Scientist: The target is an HTH lysR-type domain-containing protein from a Clostridiales bacterium: MYTKVRVTLRNDDCEHEGHGFGRGIELLLAGVERHGSLNRAAKEMGMAYSKAWRIIKQAEEEFHIELLSRDGPHGSTLTEEGRVLFGRYVEMLHAAEQGALAVFDKYYKDIR

The starting binder is a nanobody: EVQLVESGGGLVQAGGSLRLSCVASGITSSFYYAAWYRQPPGNERDWVATISQGGTNAADSVKGRFTVSRDNAKNTLYLQMNSLEPEDTATYYCWDALLKIWGQGTLVTVSS

Modelled complex:
Amino acid sequence: MYTKVRVTLRNDDCEHEGHGFGRGIELLLAGVERHGSLNRAAKEMGMAYSKAWRIIKQAEEEFHIELLSRDGPHGSTLTEEGRVLFGRYVEMLHAAEQGALAVFDKYYKDIR
Amino acid sequence: EVQLVESGGGLVQAGGSLRLSCVASGITSSFYYAAWYRQPPGNERDWVATISQGGTNAADSVKGRFTVSRDNAKNTLYLQMNSLEPEDTATYYCWDALLKIWGQGTLVTVSS
Repeated sequence: MYTKVRVTLRNDDCEHEGHGFGRGIELLLAGVERHGSLNRAAKEMGMAYSKAWRIIKQAEEEFHIELLSRDGPHGSTLTEEGRVLFGRYVEMLHAAEQGALAVFDKYYKDIR
Repeated sequence: EVQLVESGGGLVQAGGSLRLSCVASGITSSFYYAAWYRQPPGNERDWVATISQGGTNAADSVKGRFTVSRDNAKNTLYLQMNSLEPEDTATYYCWDALLKIWGQGTLVTVSS
């Protein structure tokens, strides 16, 4: 038995049609940081480039920030705002995971 | 290729100090969420300390003795280890949340 946590960051003032900032964008941004390319990040995830671009743009619209800036046809880098939001997301996710584990261990540590 | 490379490990007497470094190469990184872990001989990898935008945190066993810091201009993460004890003997690894990669590790041996 184990616990798994998902966190999605949403903007209160946005229409509820957005998808927020979650695991998918986290992985895409990590891939961009490693490769300098959204296309390569998307390929690494088995995702079409057009879908990856749409996911990023939807989050940028929801949070009113730029997550990526372009460095040519397929070159991309994270913006400073993108890195800040990414870091805050990971911090939130870690805190949530620790909270869930504390409660899980309270009831299920002998089954682990 | 993107890599994290730890350095600064070695043999030190109990009560001594060491500063570990972790350099991100092959890409620019700012260590917005990064951590140090350690693996004692014959044991699992344990969390040591984390740095995020909200500050730093450390495991209770090293709190007050170990300090994590970063230098964004040098793309380097640091772990200052003071008042070293034999139980601090381990291979120390850095990890970057945005890159989602580990370093190769640097061995610290603390003799009594």

Where do they meet?

Colleague: At a mostly helical site, involving target residues from Glu26 to Arg34 and from Glu80 to Gln98. Numbering is sequential along each chain, with no antibody scheme. All the structures and outcomes here are model predictions, untested by experiment. Each step makes a substitution in the incumbent, the best binder so far, and is judged against it.

Scientist: In the binder's CDR3, Lys100 forms a salt bridge with target Glu26, rests against Leu27 and Ala30, and lies near the like-charged Arg23. Is Lys100Gln an upgrade?

Colleague: No, a predicted downgrade. The variant has no reliable pose. Losing the salt bridge may, in this setting, cost more than relieving the repulsion gains.

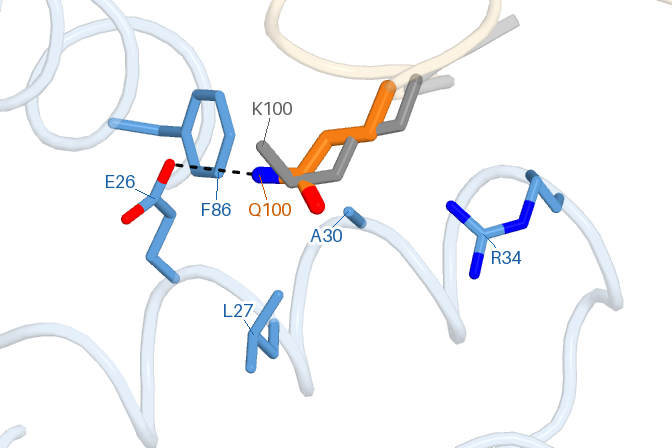
Lys100Gln near target Glu26, Leu27 and Ala30, with the old side chain gray, the new one orange and target residues blue. In every panel, a dashed line is a polar contact in that particular model; the text goes by what most predictions agree on, which may be fewer bonds.

Scientist: Leu98, also in CDR3, nestles against target Glu33, Leu78, Arg83 and Phe86. Which way does Leu98Lys shift affinity?

Colleague: Downward; predicted affinity drops sharply. The new contacts are uncertain, but a charge is probably costly to bury beside the target's nonpolar Leu78 and Phe86, especially with positive Arg83 nearby.

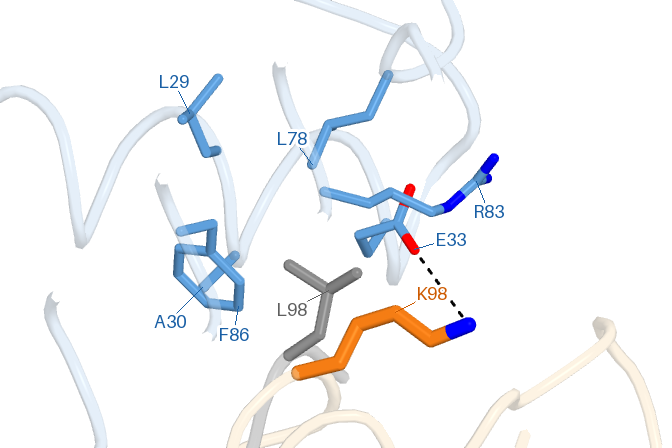
Leu98Lys among target Glu33, Leu78, Arg83 and Phe86.

Scientist: Ser52 in CDR2 hydrogen-bonds to target Glu91. Ser52Val: good idea or bad idea for binding?

Colleague: Bad idea; modelled binding drops. No dependable pose emerges, though valine has no hydroxyl to offer the carboxylate, which may explain the loss.

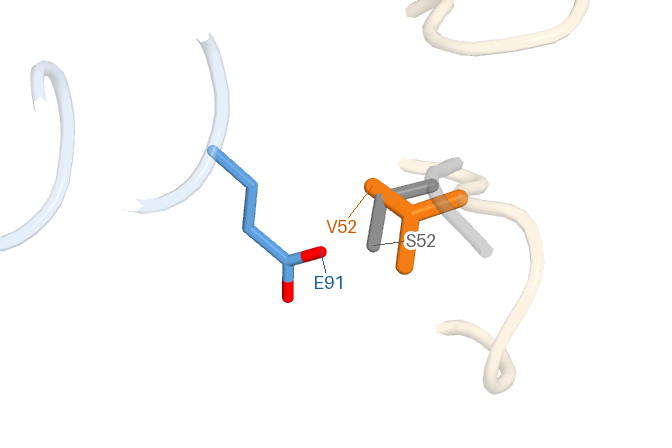
Ser52Val beside target Glu91.

Scientist: Back to Leu98, lying against target Glu33, Leu78, Arg83 and Phe86. Is the binder improved by Leu98Ile?

Colleague: It appears not; predicted binding worsens. Isoleucine keeps only Phe86, and binder Ile27 also loses touch with target Glu33. Both side chains are hydrophobic, so shape seems to matter: branching closer to the backbone may fit less well.

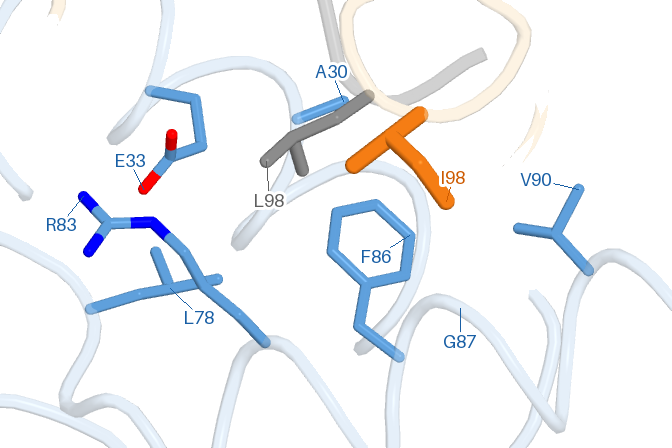
Leu98Ile with target Glu33, Leu78, Arg83 and Phe86.

Scientist: Gln53 in CDR2 leans on target Val84 and hydrogen-bonds to its backbone. Is Gln53Ser an upgrade?

Colleague: No, a computed downgrade. The binder's placement is uncertain; serine is polar, but plausibly too short to reach that backbone.

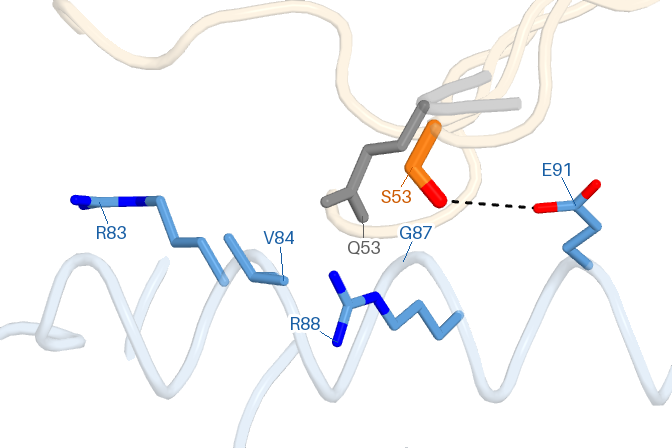
Gln53Ser near target Val84, Gly87 and Arg88.

Scientist: Ile27 in CDR1 touches target Glu33. In which direction does Ile27Tyr move affinity?

Colleague: Downward; affinity is expected to fall. The larger ring may be hard to accommodate, but without a trustworthy pose the cause stays open.

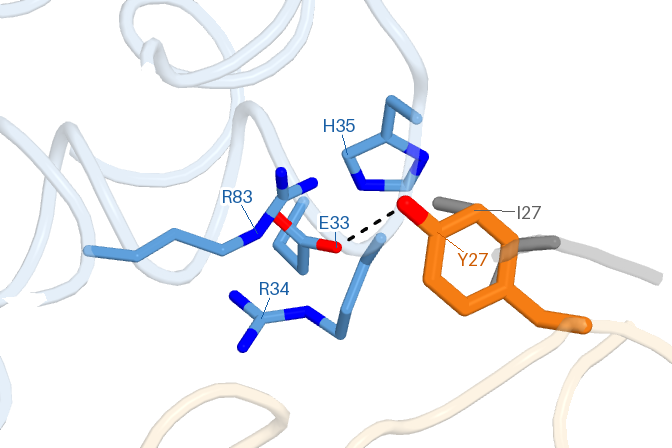
Ile27Tyr near target Glu33, Arg34 and His35.

Scientist: Tyr32 in CDR1 hydrogen-bonds to target Glu80 and lies against it, Arg83 and Val84. Is Tyr32Phe a good idea or a bad one?

Colleague: A bad one; predicted binding weakens, and the geometry is unresolved. Phenylalanine lacks only the hydroxyl, which suggests that the bond to Glu80 is valuable.

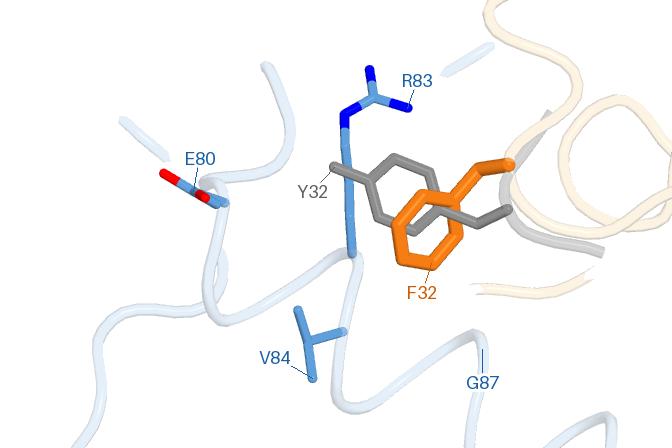
Tyr32Phe beside target Glu80, Arg83 and Val84.

Scientist: Ala97 in CDR3 sits against target Val90. Does Ala97Gly improve the binder?

Colleague: It appears so, by a large predicted margin, and this becomes the incumbent. Glycine only grazes Val90. Binder Leu98 lets go of target Glu33 and Leu78, while binder Lys100 is no longer close to target Arg23. Lost packing hardly explains a gain. Perhaps removing the methyl group and freeing the backbone lets the loop settle with less strain and less charge repulsion.

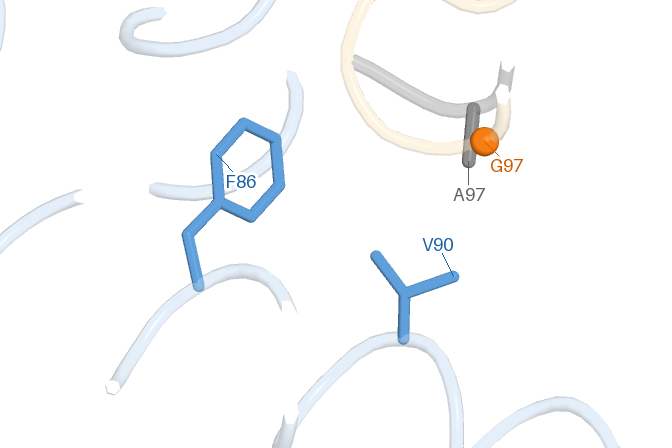
Ala97Gly next to target Phe86 and Val90.

Scientist: With Gly97 carried forward, binder Tyr32 still hydrogen-bonds to target Glu80 and touches Arg83. Is Tyr32Glu an upgrade?

Colleague: No, a large predicted downgrade, with no clear bound arrangement. Glutamate removes the ring and would put a negative charge beside Glu80, probably trading a hydrogen bond for repulsion.

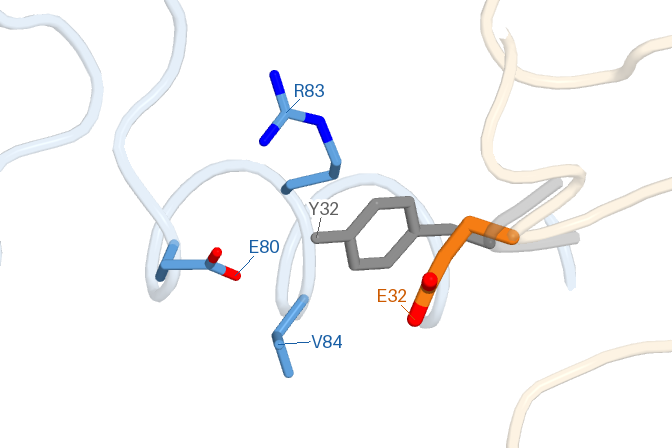
Tyr32Glu beside target Glu80, Arg83 and Val84.

Scientist: Binder Gln53 still contacts target Val84 and bonds to its backbone. Which way does Gln53Ile shift affinity?

Colleague: Downward; computed affinity drops. Isoleucine merely brushes target Val84 and Arg88, and its side chain cannot hydrogen-bond. Taken with serine, this suggests the position needs both reach and a polar tip.

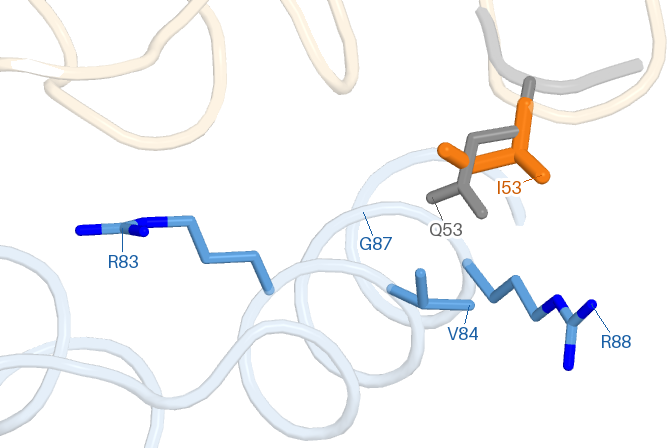
Gln53Ile near target Val84 and Arg88.

Scientist: Leu99 in CDR3 rests on target Glu33 and Arg34, and its backbone hydrogen-bonds to that arginine. Leu99Trp: good idea or bad?

Colleague: Bad idea; modelled binding falls steeply. The variant cannot be placed with confidence. The bulky indole might crowd the helix and disturb the backbone bond.

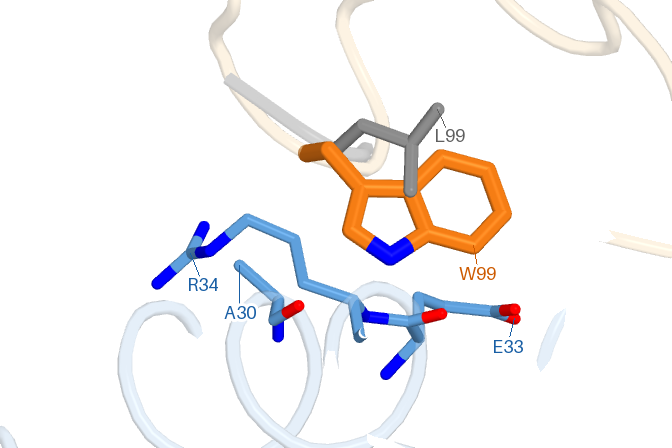
Leu99Trp, laid onto the earlier design's pose, with target Ala30, Glu33 and Arg34.

Scientist: Take the same leucine, against target Glu33 and Arg34. Is the binder improved by Leu99Tyr?

Colleague: It appears not; predicted binding is far worse, again without a settled pose. Both aromatics fare badly, so this spot probably suits a smaller, aliphatic side chain.

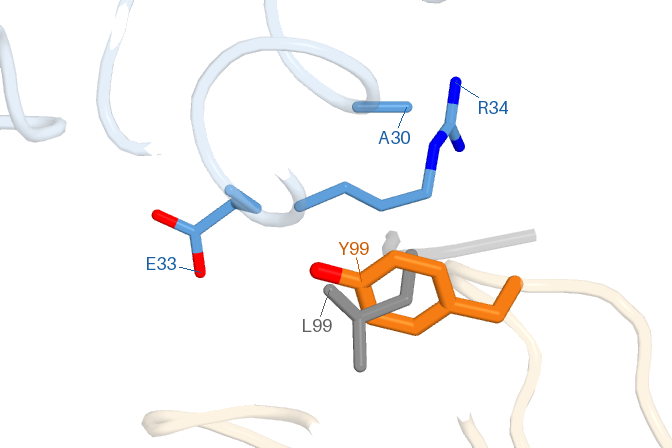
Leu99Tyr with target Ala30, Glu33 and Arg34.

Scientist: Binder Ser52 retains its hydrogen bond to target Glu91. Is Ser52His an upgrade?

Colleague: No, a downgrade in the prediction. Histidine still hydrogen-bonds to Glu91 and presses against it too, so the contacts don't explain the loss. Its size may be a burden.

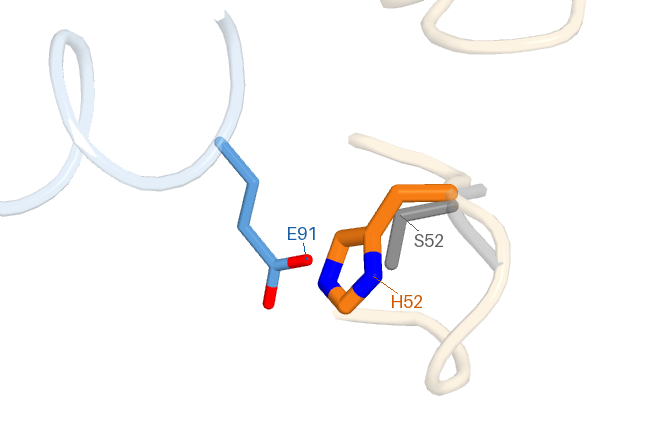
Ser52His beside target Glu91.

Scientist: Binder Lys100 keeps its salt bridge to target Glu26 and its contact with Leu27 and Ala30. Where does Lys100Asn send affinity?

Colleague: Downward; the expected drop is large. Asparagine makes no lasting contact with the target, presumably because it is both uncharged and too short to span the gap.

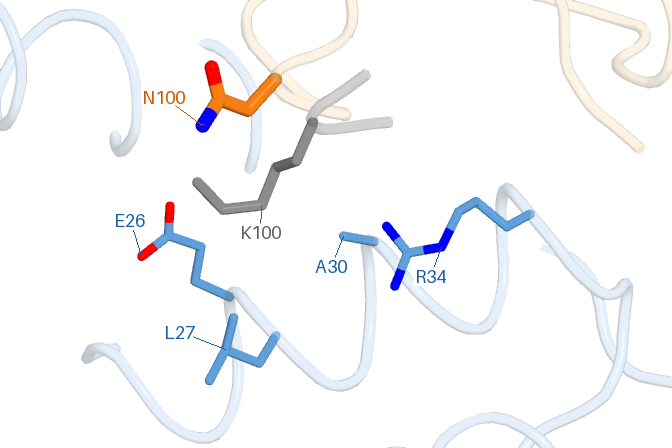
Lys100Asn near target Glu26, Leu27 and Ala30.

Scientist: That leaves Lys100 paired with target Glu26. Lys100Gln on the present incumbent: good idea or bad?

Colleague: Good idea; predicted affinity rises, and Gln100 joins Gly97 in the incumbent. Glutamine hydrogen-bonds to Glu26 and lies against it and Ala30, while binder Trp95 gains contact with target Val90. Being one methylene longer than asparagine, it apparently has the reach. The same substitution hurts the starting design, and the only difference is Ala97Gly, so glycine may let the loop position the amide usefully.

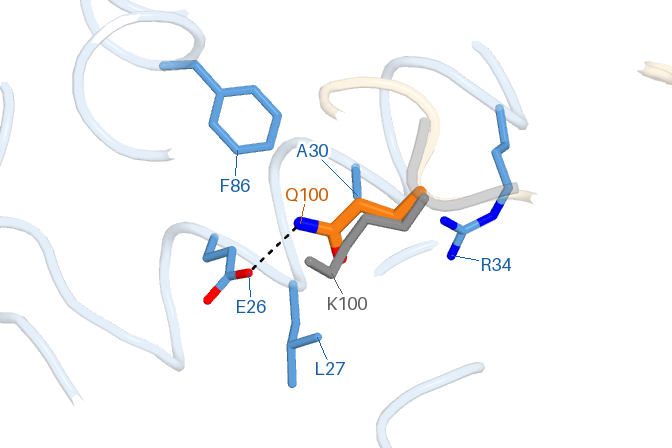
Lys100Gln near target Glu26, Leu27 and Ala30.

Scientist: Gly54 in CDR2 just skims target Glu91. Does Gly54Arg improve the binder?

Colleague: It appears not; computed binding worsens greatly, and no credible pose results. Arginine could in principle pair with glutamate, but the loop may need glycine's small size or unusual backbone angles.

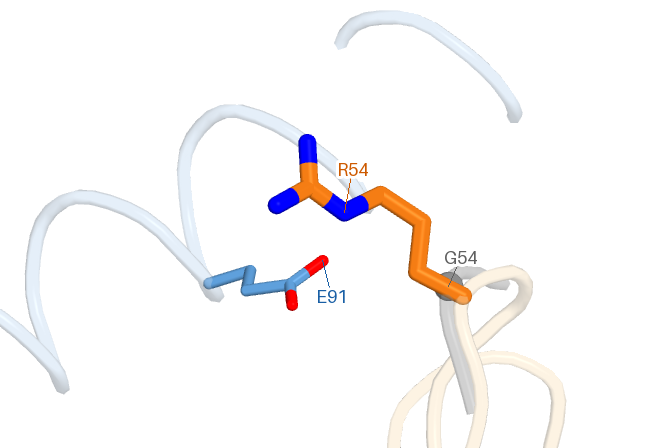
Gly54Arg, laid onto the earlier design's pose, beside target Glu91.

Scientist: Consider binder Ser52 and its hydrogen bond to target Glu91 again. Is Ser52Asn an upgrade?

Colleague: No, a severe predicted downgrade. Asparagine keeps the bond and sits against Glu91, so the contacts leave this unexplained. With valine and histidine also worse, serine's compact hydroxyl seems the best fit of those tried.

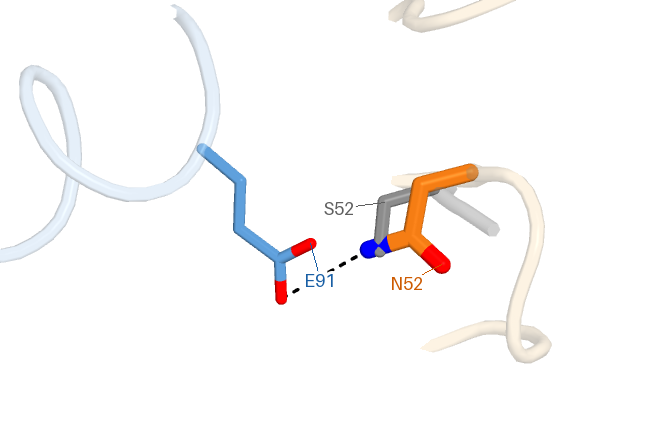
Ser52Asn beside target Glu91.

Scientist: Tyr33 in CDR1 lies across target Val90, Glu91 and His94. Which way does Tyr33Phe shift affinity?

Colleague: Upward; affinity is predicted to rise, and Phe33 enters the incumbent. It touches the same residues, so the contacts alone give no reason. The ring probably does the work, and dropping a hydroxyl with no hydrogen bond to the target may make it cheaper to bury. At binder position 32, where the hydroxyl has a partner, the same change goes the other way.

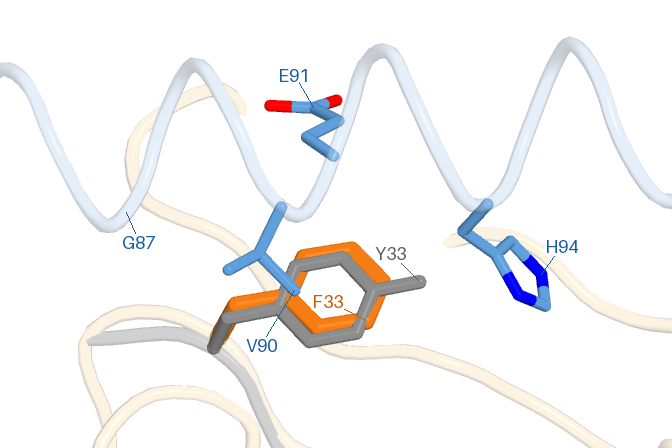
Tyr33Phe against target Val90, Glu91 and His94.

Scientist: Which design is best overall?

Colleague: The one carrying Tyr33Phe, Ala97Gly and Lys100Gln, predicted to be far better than the start: EVQLVESGGGLVQAGGSLRLSCVASGITSSFYFAAWYRQPPGNERDWVATISQGGTNAADSVKGRFTVSRDNAKNTLYLQMNSLEPEDTATYYCWDGLLQIWGQGTLVTVSS

Its interface is modelled with confidence and extends beyond the positions varied. Binder Thr50 in CDR2 touches target His94. In the framework, Trp47 rests on target His94 and Gln98, and Glu44 forms a salt bridge with target Arg112.

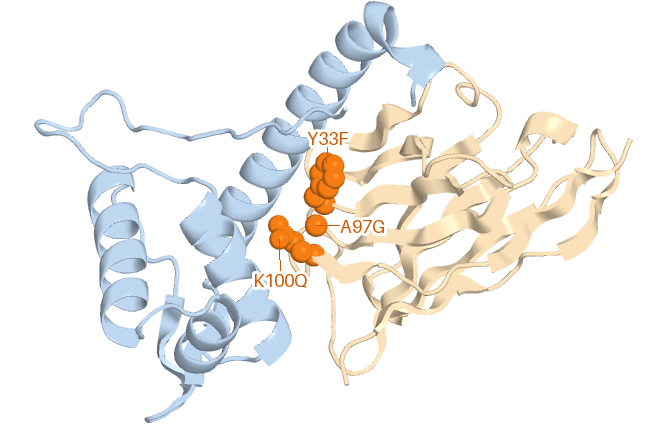
The whole final complex, with the target pale blue, the binder pale orange and the side chains that differ from the start as orange spheres.

Scientist: So what does this target want from a binder?

Colleague: The predictions favor neutral hydrogen-bond donors of suitable length facing its glutamates: binder Tyr32 for target Glu80, Ser52 for Glu91, and Gln100 for Glu26, the last provided that Gly97 is present. Binder Gln53 similarly offers a long polar side chain to the backbone of target Val84.

For packing, they favor a plain aromatic ring at binder position 33, over target Val90 and His94, and leucines at 98 and 99, the former against target Arg83 and Phe86, the latter against Glu33 and Arg34. They also favor glycine at binder position 97, the largest single gain, and keeping Ile27 and Gly54.

The substitutions they disfavor most introduce charge at binder positions 32, 54 or 98, aromatic bulk at 99, or asparagine at 52 or 100. Even conservative changes, such as isoleucine at 98 or phenylalanine at 32, are expected to weaken binding.